Researcher: The binder covers an exposed strand edge and the neighbouring helices of a helix-turn-helix DNA binding domain protein from Wilnyevirus billnye, possibly one domain of the full protein.

The target sequence is MSKPLSMAVSELTIRDGYGRVSKRYRMVRSNDIIKCLMTVSESSNEKHTQENIRKVIDMILDLNPNV

The starting minibinder is MLEIELKMKYNNGSSVIINMRMIPLDDGKALVAEKIEMTDENGEKEIAAFVILEDGDKTIELPADENDEEFRKLFEDPETAKKTAKKIAKKILN

Predicted structure:
């Protein structure tokens, strides 16, 4: 059985519109990245922010289908 | 405006770097600038860039050139980015 492609390590950096780093994470599982992004989205009251975070989540799911 | 950078390294040695900036425009519109750098297991790189206009229910995605000055301005200071995003949105809607 071939070894499935999996993410070994990641770094997520989220910046506000002034270039200041608001969050930085190092993780090994795509689900952990998604959980972090969902938490950031839930704490935001900005619809465009929530929509953009959802797009990133969708990209992660597309790039990591075998979780 | 929101900026996200996600770097992912995979078990076969490949990697993906995503840079995304969402630029709010007037009238509930937004322009999204996206760069994706993919490095395969042999170290060969490909870069894809996109501009995505969100206009209510409609989404228009167009490929972009990561070396184009207008595209690169979307990642500069917020004032420059917003001015440039407005210009690009007008071109797309024309």
């Amino acid at each position: 059985m071939s070894k499935p492609l999996s993410m070994a390590v990641s770094e997520l950096t989220i910046r506000d519109g002034y270039g200041r780093v608001s969050k930085r994470y190092r993780m090994v599982r795509s689900n952990d990245i998604i959980k972090c992004l969902m938490t950031v989205s839930e704490s935001s009251n900005e619809k465009h922010t929530q929509e953009n975070i959802r797009k990133v989540i969708d990209m992660i799911l597309d790039l990591n289908p075998n979780v | 405006m929101l900026e996200i950078e996600l770097k992912m390294k995979y078990n076969n040695g490949s990697s993906v770097i995503i840079n995304m900036r969402m630029i709010p425009l007037d009238d509930g519109k937004a322009l999204v600038a996206e760069k994706i750098e993919m490095t395969d297991e042999n170290g060969e790189k490909e870069i894809a860039a996109f501009v995505i206009l969100e206009d209510g229910d409609k989404t228009i995605e167009l490929p972009a050139d990561e070396n184009d000055e207008e595209f690169r301005k979307l990642f500069e200071d917020p004032e420059t980015a917003k001015k440039t995003a407005k210009k690009i949105a007008k071109k797309i809607l024309n």

Modeller: The binder's first strand pairs with the target's backbone from A8 to R15, while its other strands face the helices. Every structure here, and every gain, loss or tie, is a computational estimate rather than a measurement.

Researcher: Each trial modifies the incumbent, the best design so far. Binder Y10, ending the first strand, touches target L5, S6 and M7 and hydrogen-bonds to N64. Binder E34, in the third strand, rests against target M59. Would it bind better or worse after Y10R and E34Q?

Modeller: Far worse, by prediction, with no reliable placement. Arginine may suit the ring's partly nonpolar site poorly, but either substitution could be responsible.

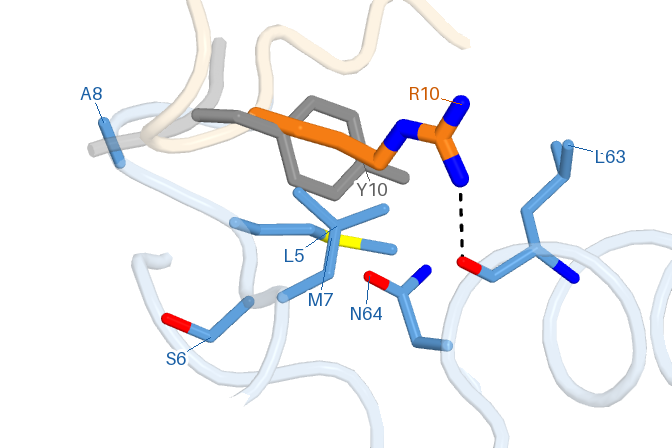
Y10R beside target L5, M7 and N64, with the old side chain gray, the new one orange and target residues blue. Throughout, dashed lines are the polar contacts of just the one model drawn; a bond that most other predictions lack is treated as absent in the text.

Researcher: Binder K9 pairs through its backbone with target A8 and V9 and touches V9. Is binding gained or reduced with K9L?

Modeller: Neither; predicted binding is about unchanged. Leucine keeps the same contacts, suggesting that the backbone matters most here.

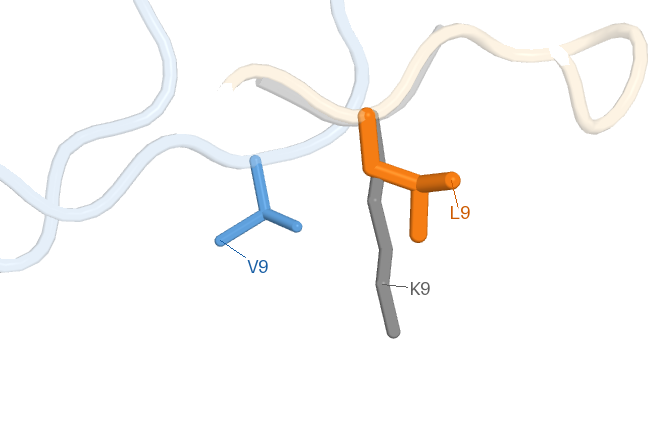
K9L beside target V9.

Researcher: In the binder's loops, L2 grazes target I14, R15, T49 and I53, and N12 touches L5. Is L2A with N12Y a gain or a loss?

Modeller: A large predicted loss, leaving the docking uncertain. Alanine may give up nonpolar contact, or tyrosine may crowd the turn.

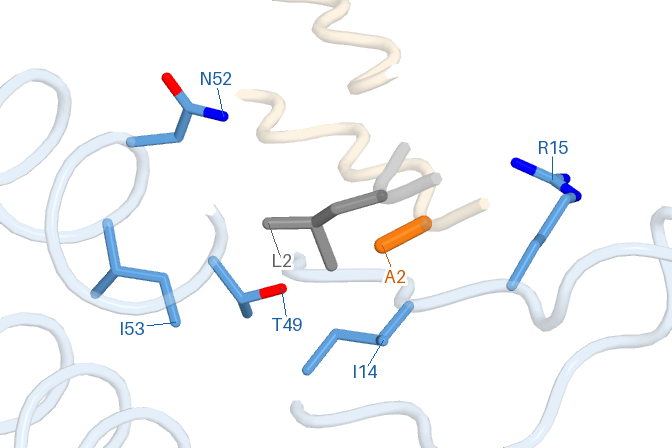
L2A near target I14, R15, T49 and I53.

Researcher: Binder I18, in the second strand, meets target M59, and V32, in the third, brushes N52. Better or worse after I18V and V32E?

Modeller: Much worse, the prediction says, and no dependable complex emerges. Trimming one nonpolar side chain and charging another could each weaken the face covering the helix.

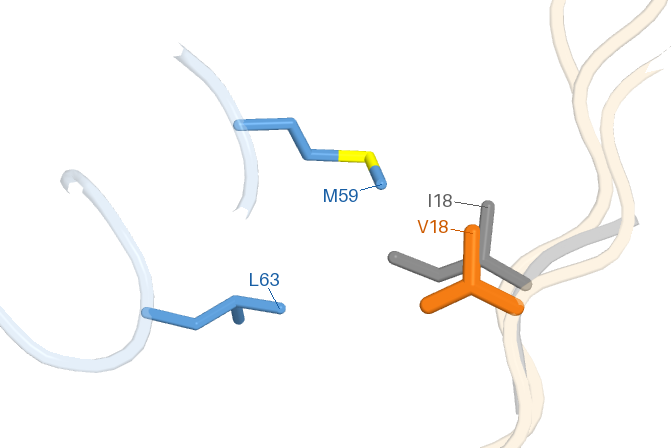
I18V near target M59 and L63.

Researcher: Binder K7 shares backbone hydrogen bonding with target E11, and E34 lies against M59. Is binding gained or reduced with K7P and E34F?

Modeller: Sharply reduced in the prediction, with no clear binding arrangement. Proline lacks an amide hydrogen and could disrupt strand pairing, though its effect isn't separated from phenylalanine's.

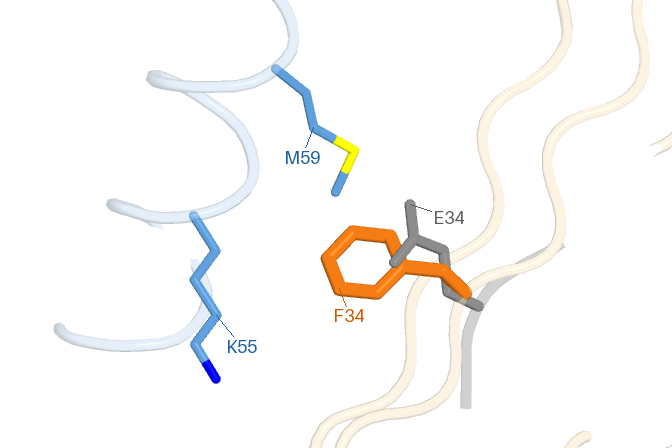
E34F near target K55 and M59, with the variant laid onto the earlier design's pose.

Researcher: Binder E3 pairs with target R15's backbone and leans against that residue. Binder I52, in the fourth strand, just reaches target K55. Are E3D and I52L a gain or a loss?

Modeller: A predicted loss, and the placement is unreliable. Both new residues tend to favor strands less than the old ones, which might contribute.

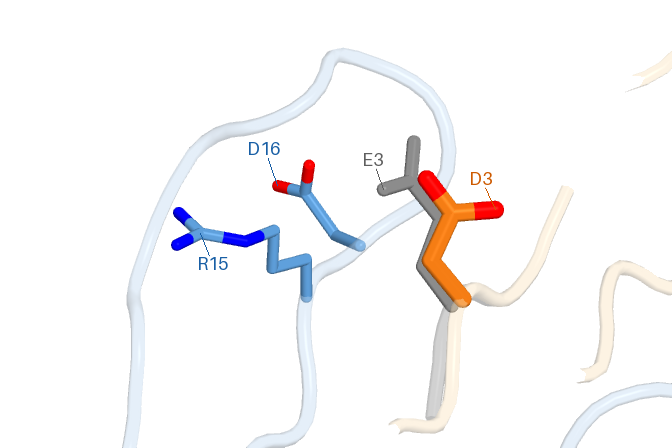
E3D near target R15 and D16.

Researcher: Binder M1 touches target G17 and bonds to its backbone, while I4 lightly contacts L12, T13, I53 and V56. Better or worse after M1E and I4A?

Modeller: Far worse, as modelled, without a trustworthy complex. Alanine might leave a gap between the target's strand and helix, but M1E could also be responsible.

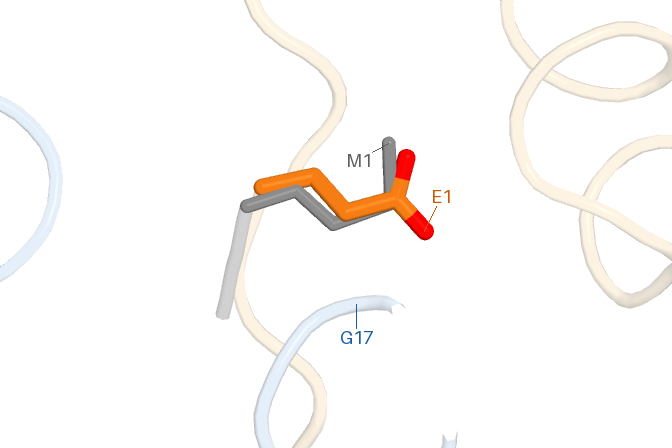
M1E beside target G17.

Researcher: Binder K29, in the third strand, only skims target H48. Is binding gained or reduced with K29L?

Modeller: Predicted binding is greatly reduced, and the docking becomes uncertain. So faint a contact doesn't explain that. The starting design remains the incumbent.

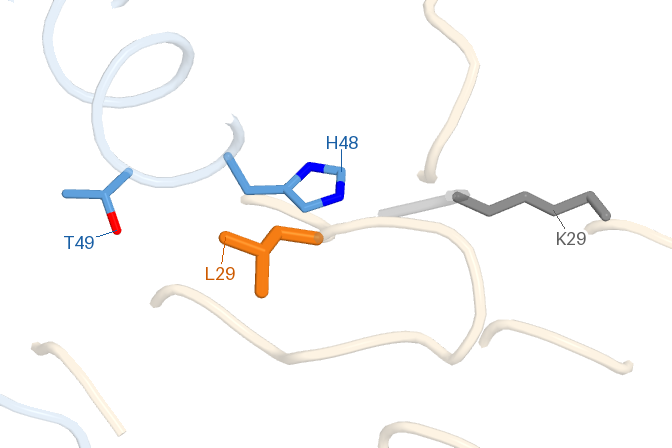
K29L near target H48 and T49, with the variant laid onto the earlier design's pose.

Researcher: Back to binder E3, against target R15. Is E3Q a gain or a loss?

Modeller: A predicted gain, so it joins the incumbent. Glutamine keeps the same R15 contacts, while binder E34 loosens from target M59 and binder E54 loses its salt bridge to K55. Those changes don't explain the improvement. Removing a negative charge near target D16 might help.

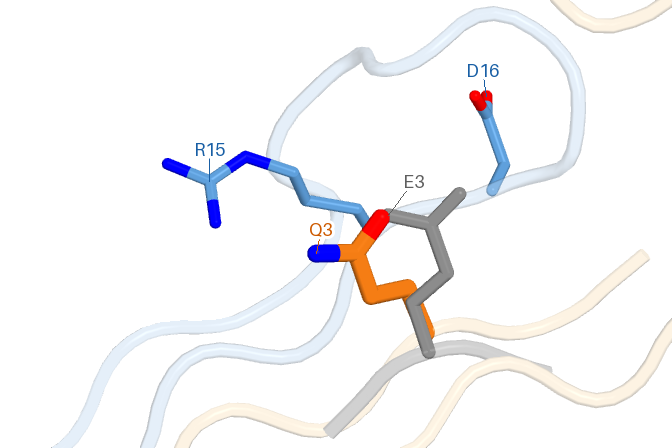
E3Q near target R15 and D16.

Researcher: Binder Q3 lies along target R15, and E34 now only grazes K55 and M59. Better or worse after Q3Y and E34F?

Modeller: Better, by prediction, and both carry forward. Y3 keeps the R15 contacts, and F34 settles against target K55, V56 and M59. Binder I52 also closes on K55, although backbone bonds from binder M1 to G17 and binder G28 to H48 disappear. Tyrosine may suit arginine's flat charged group, and phenylalanine the helix's nonpolar patch, but neither can take sole credit. This makes K7P the likelier cause of the earlier loss with E34F.

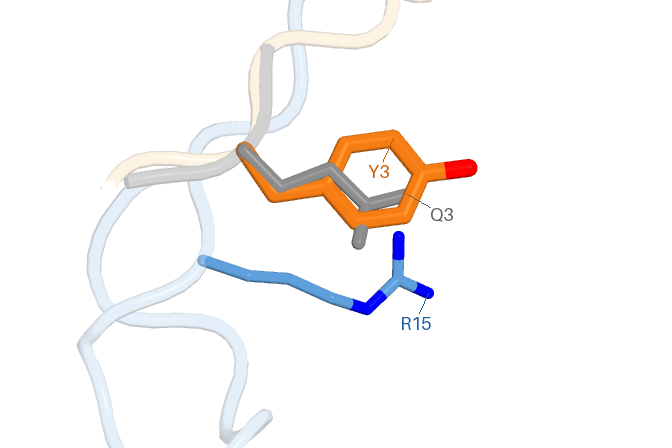
Q3Y beside target R15.

Researcher: Binder F34 covers that patch. Binder E54, in the fourth strand, now hydrogen-bonds to target H48 and N52, close to the like-charged E51. Is binding gained or reduced with F34V and E54D?

Modeller: Heavily reduced, in the model, with no reliable placement. Both side chains get shorter, so either may fall short of its partners.

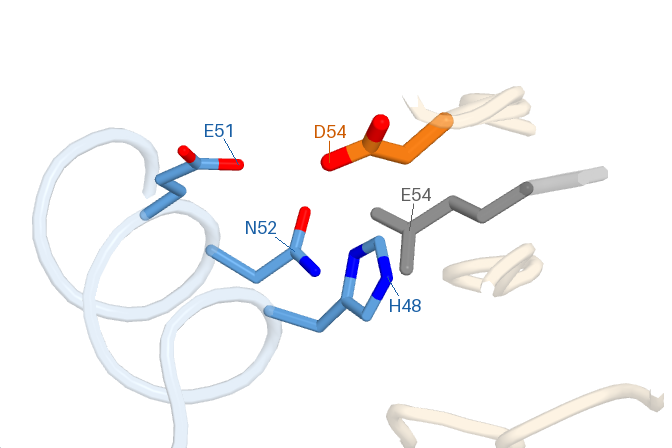
E54D near target H48, E51 and N52.

Researcher: Binder Y10 still touches target L5, S6 and M7 and bonds to N64. Is Y10F a gain or a loss?

Modeller: A large predicted loss, with the complex left uncertain. Only the hydroxyl is removed, which points to its bond with N64.

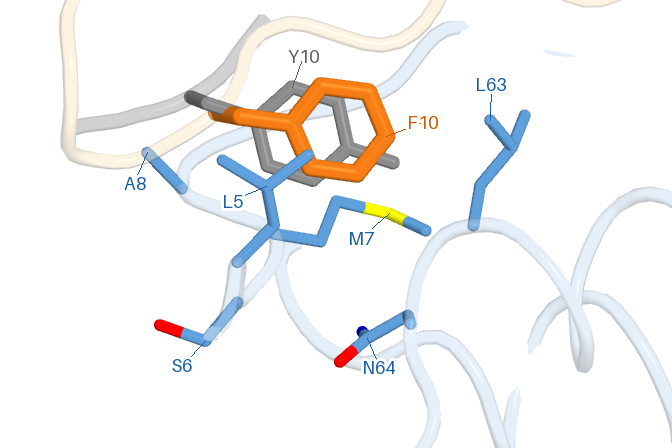
Y10F near target L5, M7 and N64.

Researcher: Binder K9 currently makes just its backbone bonds to target A8 and V9. Binder M22, in the second strand, contacts target H48 and T49. Better or worse after K9Q and M22E?

Modeller: Predicted better, and both enter the incumbent. Q9 keeps the pairing and touches V9. E22 sits against T49 and hydrogen-bonds to T49 and N52, while binder E54 loses its bond to H48. Glutamate plausibly suits this polar end of the helix, though Q9 may contribute too.

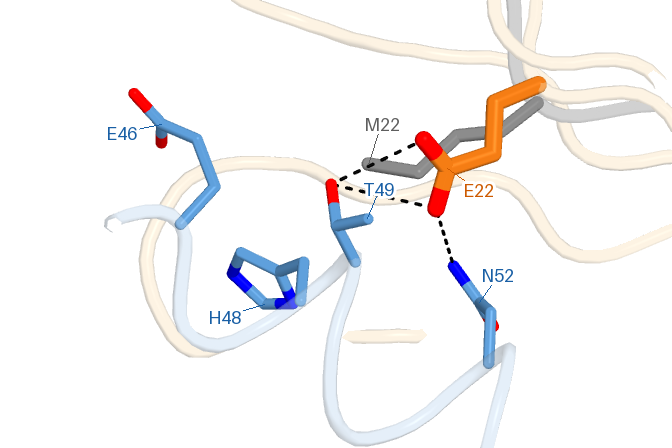
M22E near target H48, T49 and N52.

Researcher: Binder E54 still rests against target H48 and bonds to N52. Is binding gained or reduced with E54L?

Modeller: Strongly reduced, as computed. Leucine keeps the H48 contact but cannot bond to N52. Binder M8 gains contact with target I33, and binder F34 with V56, but these apparently don't replace the polar bond.

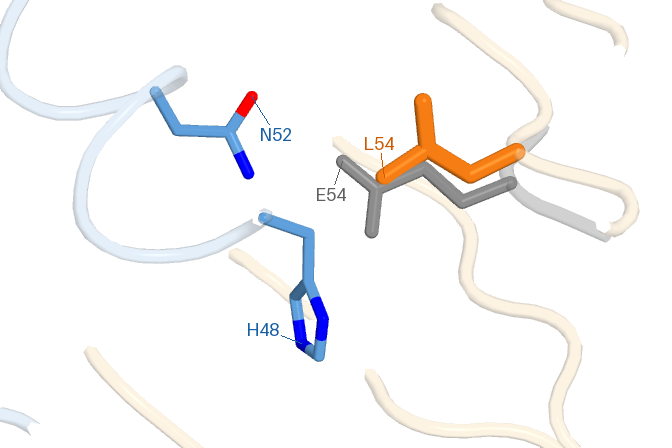
E54L near target H48 and N52.

Researcher: In this incumbent, binder Y10 has the same partners, including target N64. Is Y10F a gain or a loss here?

Modeller: A large predicted loss again. The ring still meets L5, S6 and M7, and binder M8 gains contact with target L63, but the N64 bond is gone. That strengthens the case for the hydroxyl.

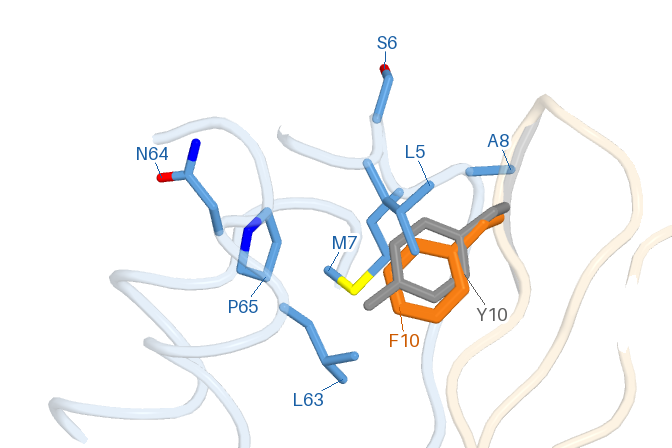
Y10F near target L5, S6, M7 and N64.

Researcher: With binder Y10 bonded to target N64 and E54 to N52, would it bind better or worse after Y10F and E54K?

Modeller: Far worse, by prediction. F10 touches L5 and M7, and K54 meets H48 and forms a salt bridge with target E51. Binder E61 also bridges to target K55, and binder F34 reaches V56. Both asparagine bonds vanish, which probably outweighs these additions, although Y10F alone already causes a large drop.

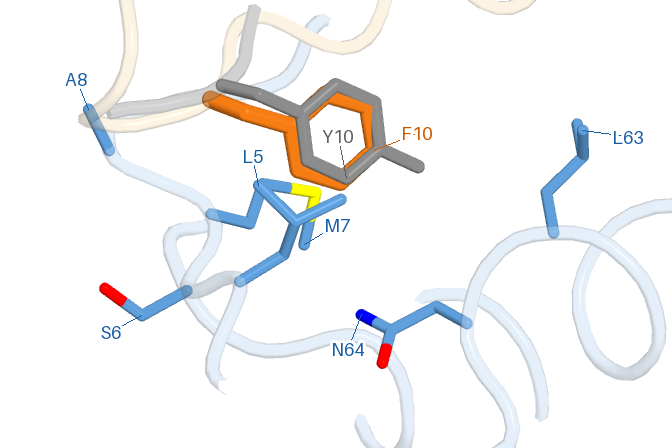
Y10F near target L5, M7 and N64.

Researcher: Which design is best overall?

Modeller: The one carrying E3Y, K9Q, M22E and E34F, predicted to bind far better than the start, with a confidently modelled interface.

Its sequence is MLYIELKMQYNNGSSVIINMREIPLDDGKALVAFKIEMTDENGEKEIAAFVILEDGDKTIELPADENDEEFRKLFEDPETAKKTAKKIAKKILN

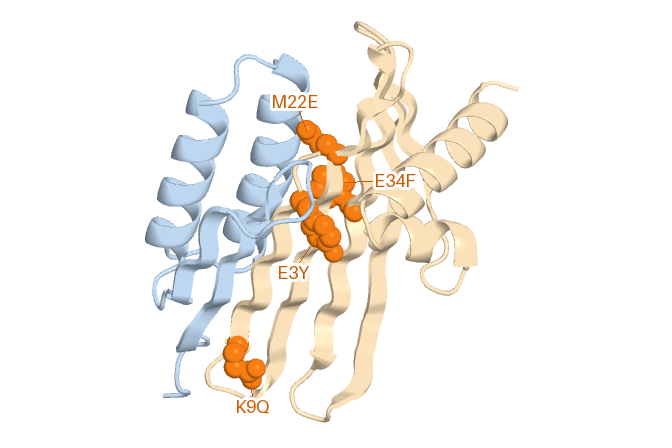
The final complex, with the target pale blue, the binder pale orange and side chains differing from the start as orange spheres.

Researcher: What does this target want from a binder?

Modeller: The predictions favor unbroken strand pairing through binder positions 3, 5, 7 and 9, with an uncharged glutamine or tyrosine at 3 and some freedom at 9. Nonpolar side chains cover the core: binder L6 against target L12, I33 and I60, and binder I18 and F34 against M59.

Polar bonds seem to secure the ends. The clearest preferences are tyrosine at binder position 10 for target N64 and glutamate at 54 for N52. Binder N11 bonds to target P4 and S6, and E22 to T49 and N52, though E22's benefit is never isolated.

The predictions argue against removing Y10's hydroxyl, making position 54 nonpolar or positive, and replacing K29 with leucine. On weaker evidence from paired substitutions, they also discourage proline in the pairing strand and smaller nonpolar side chains facing the helices.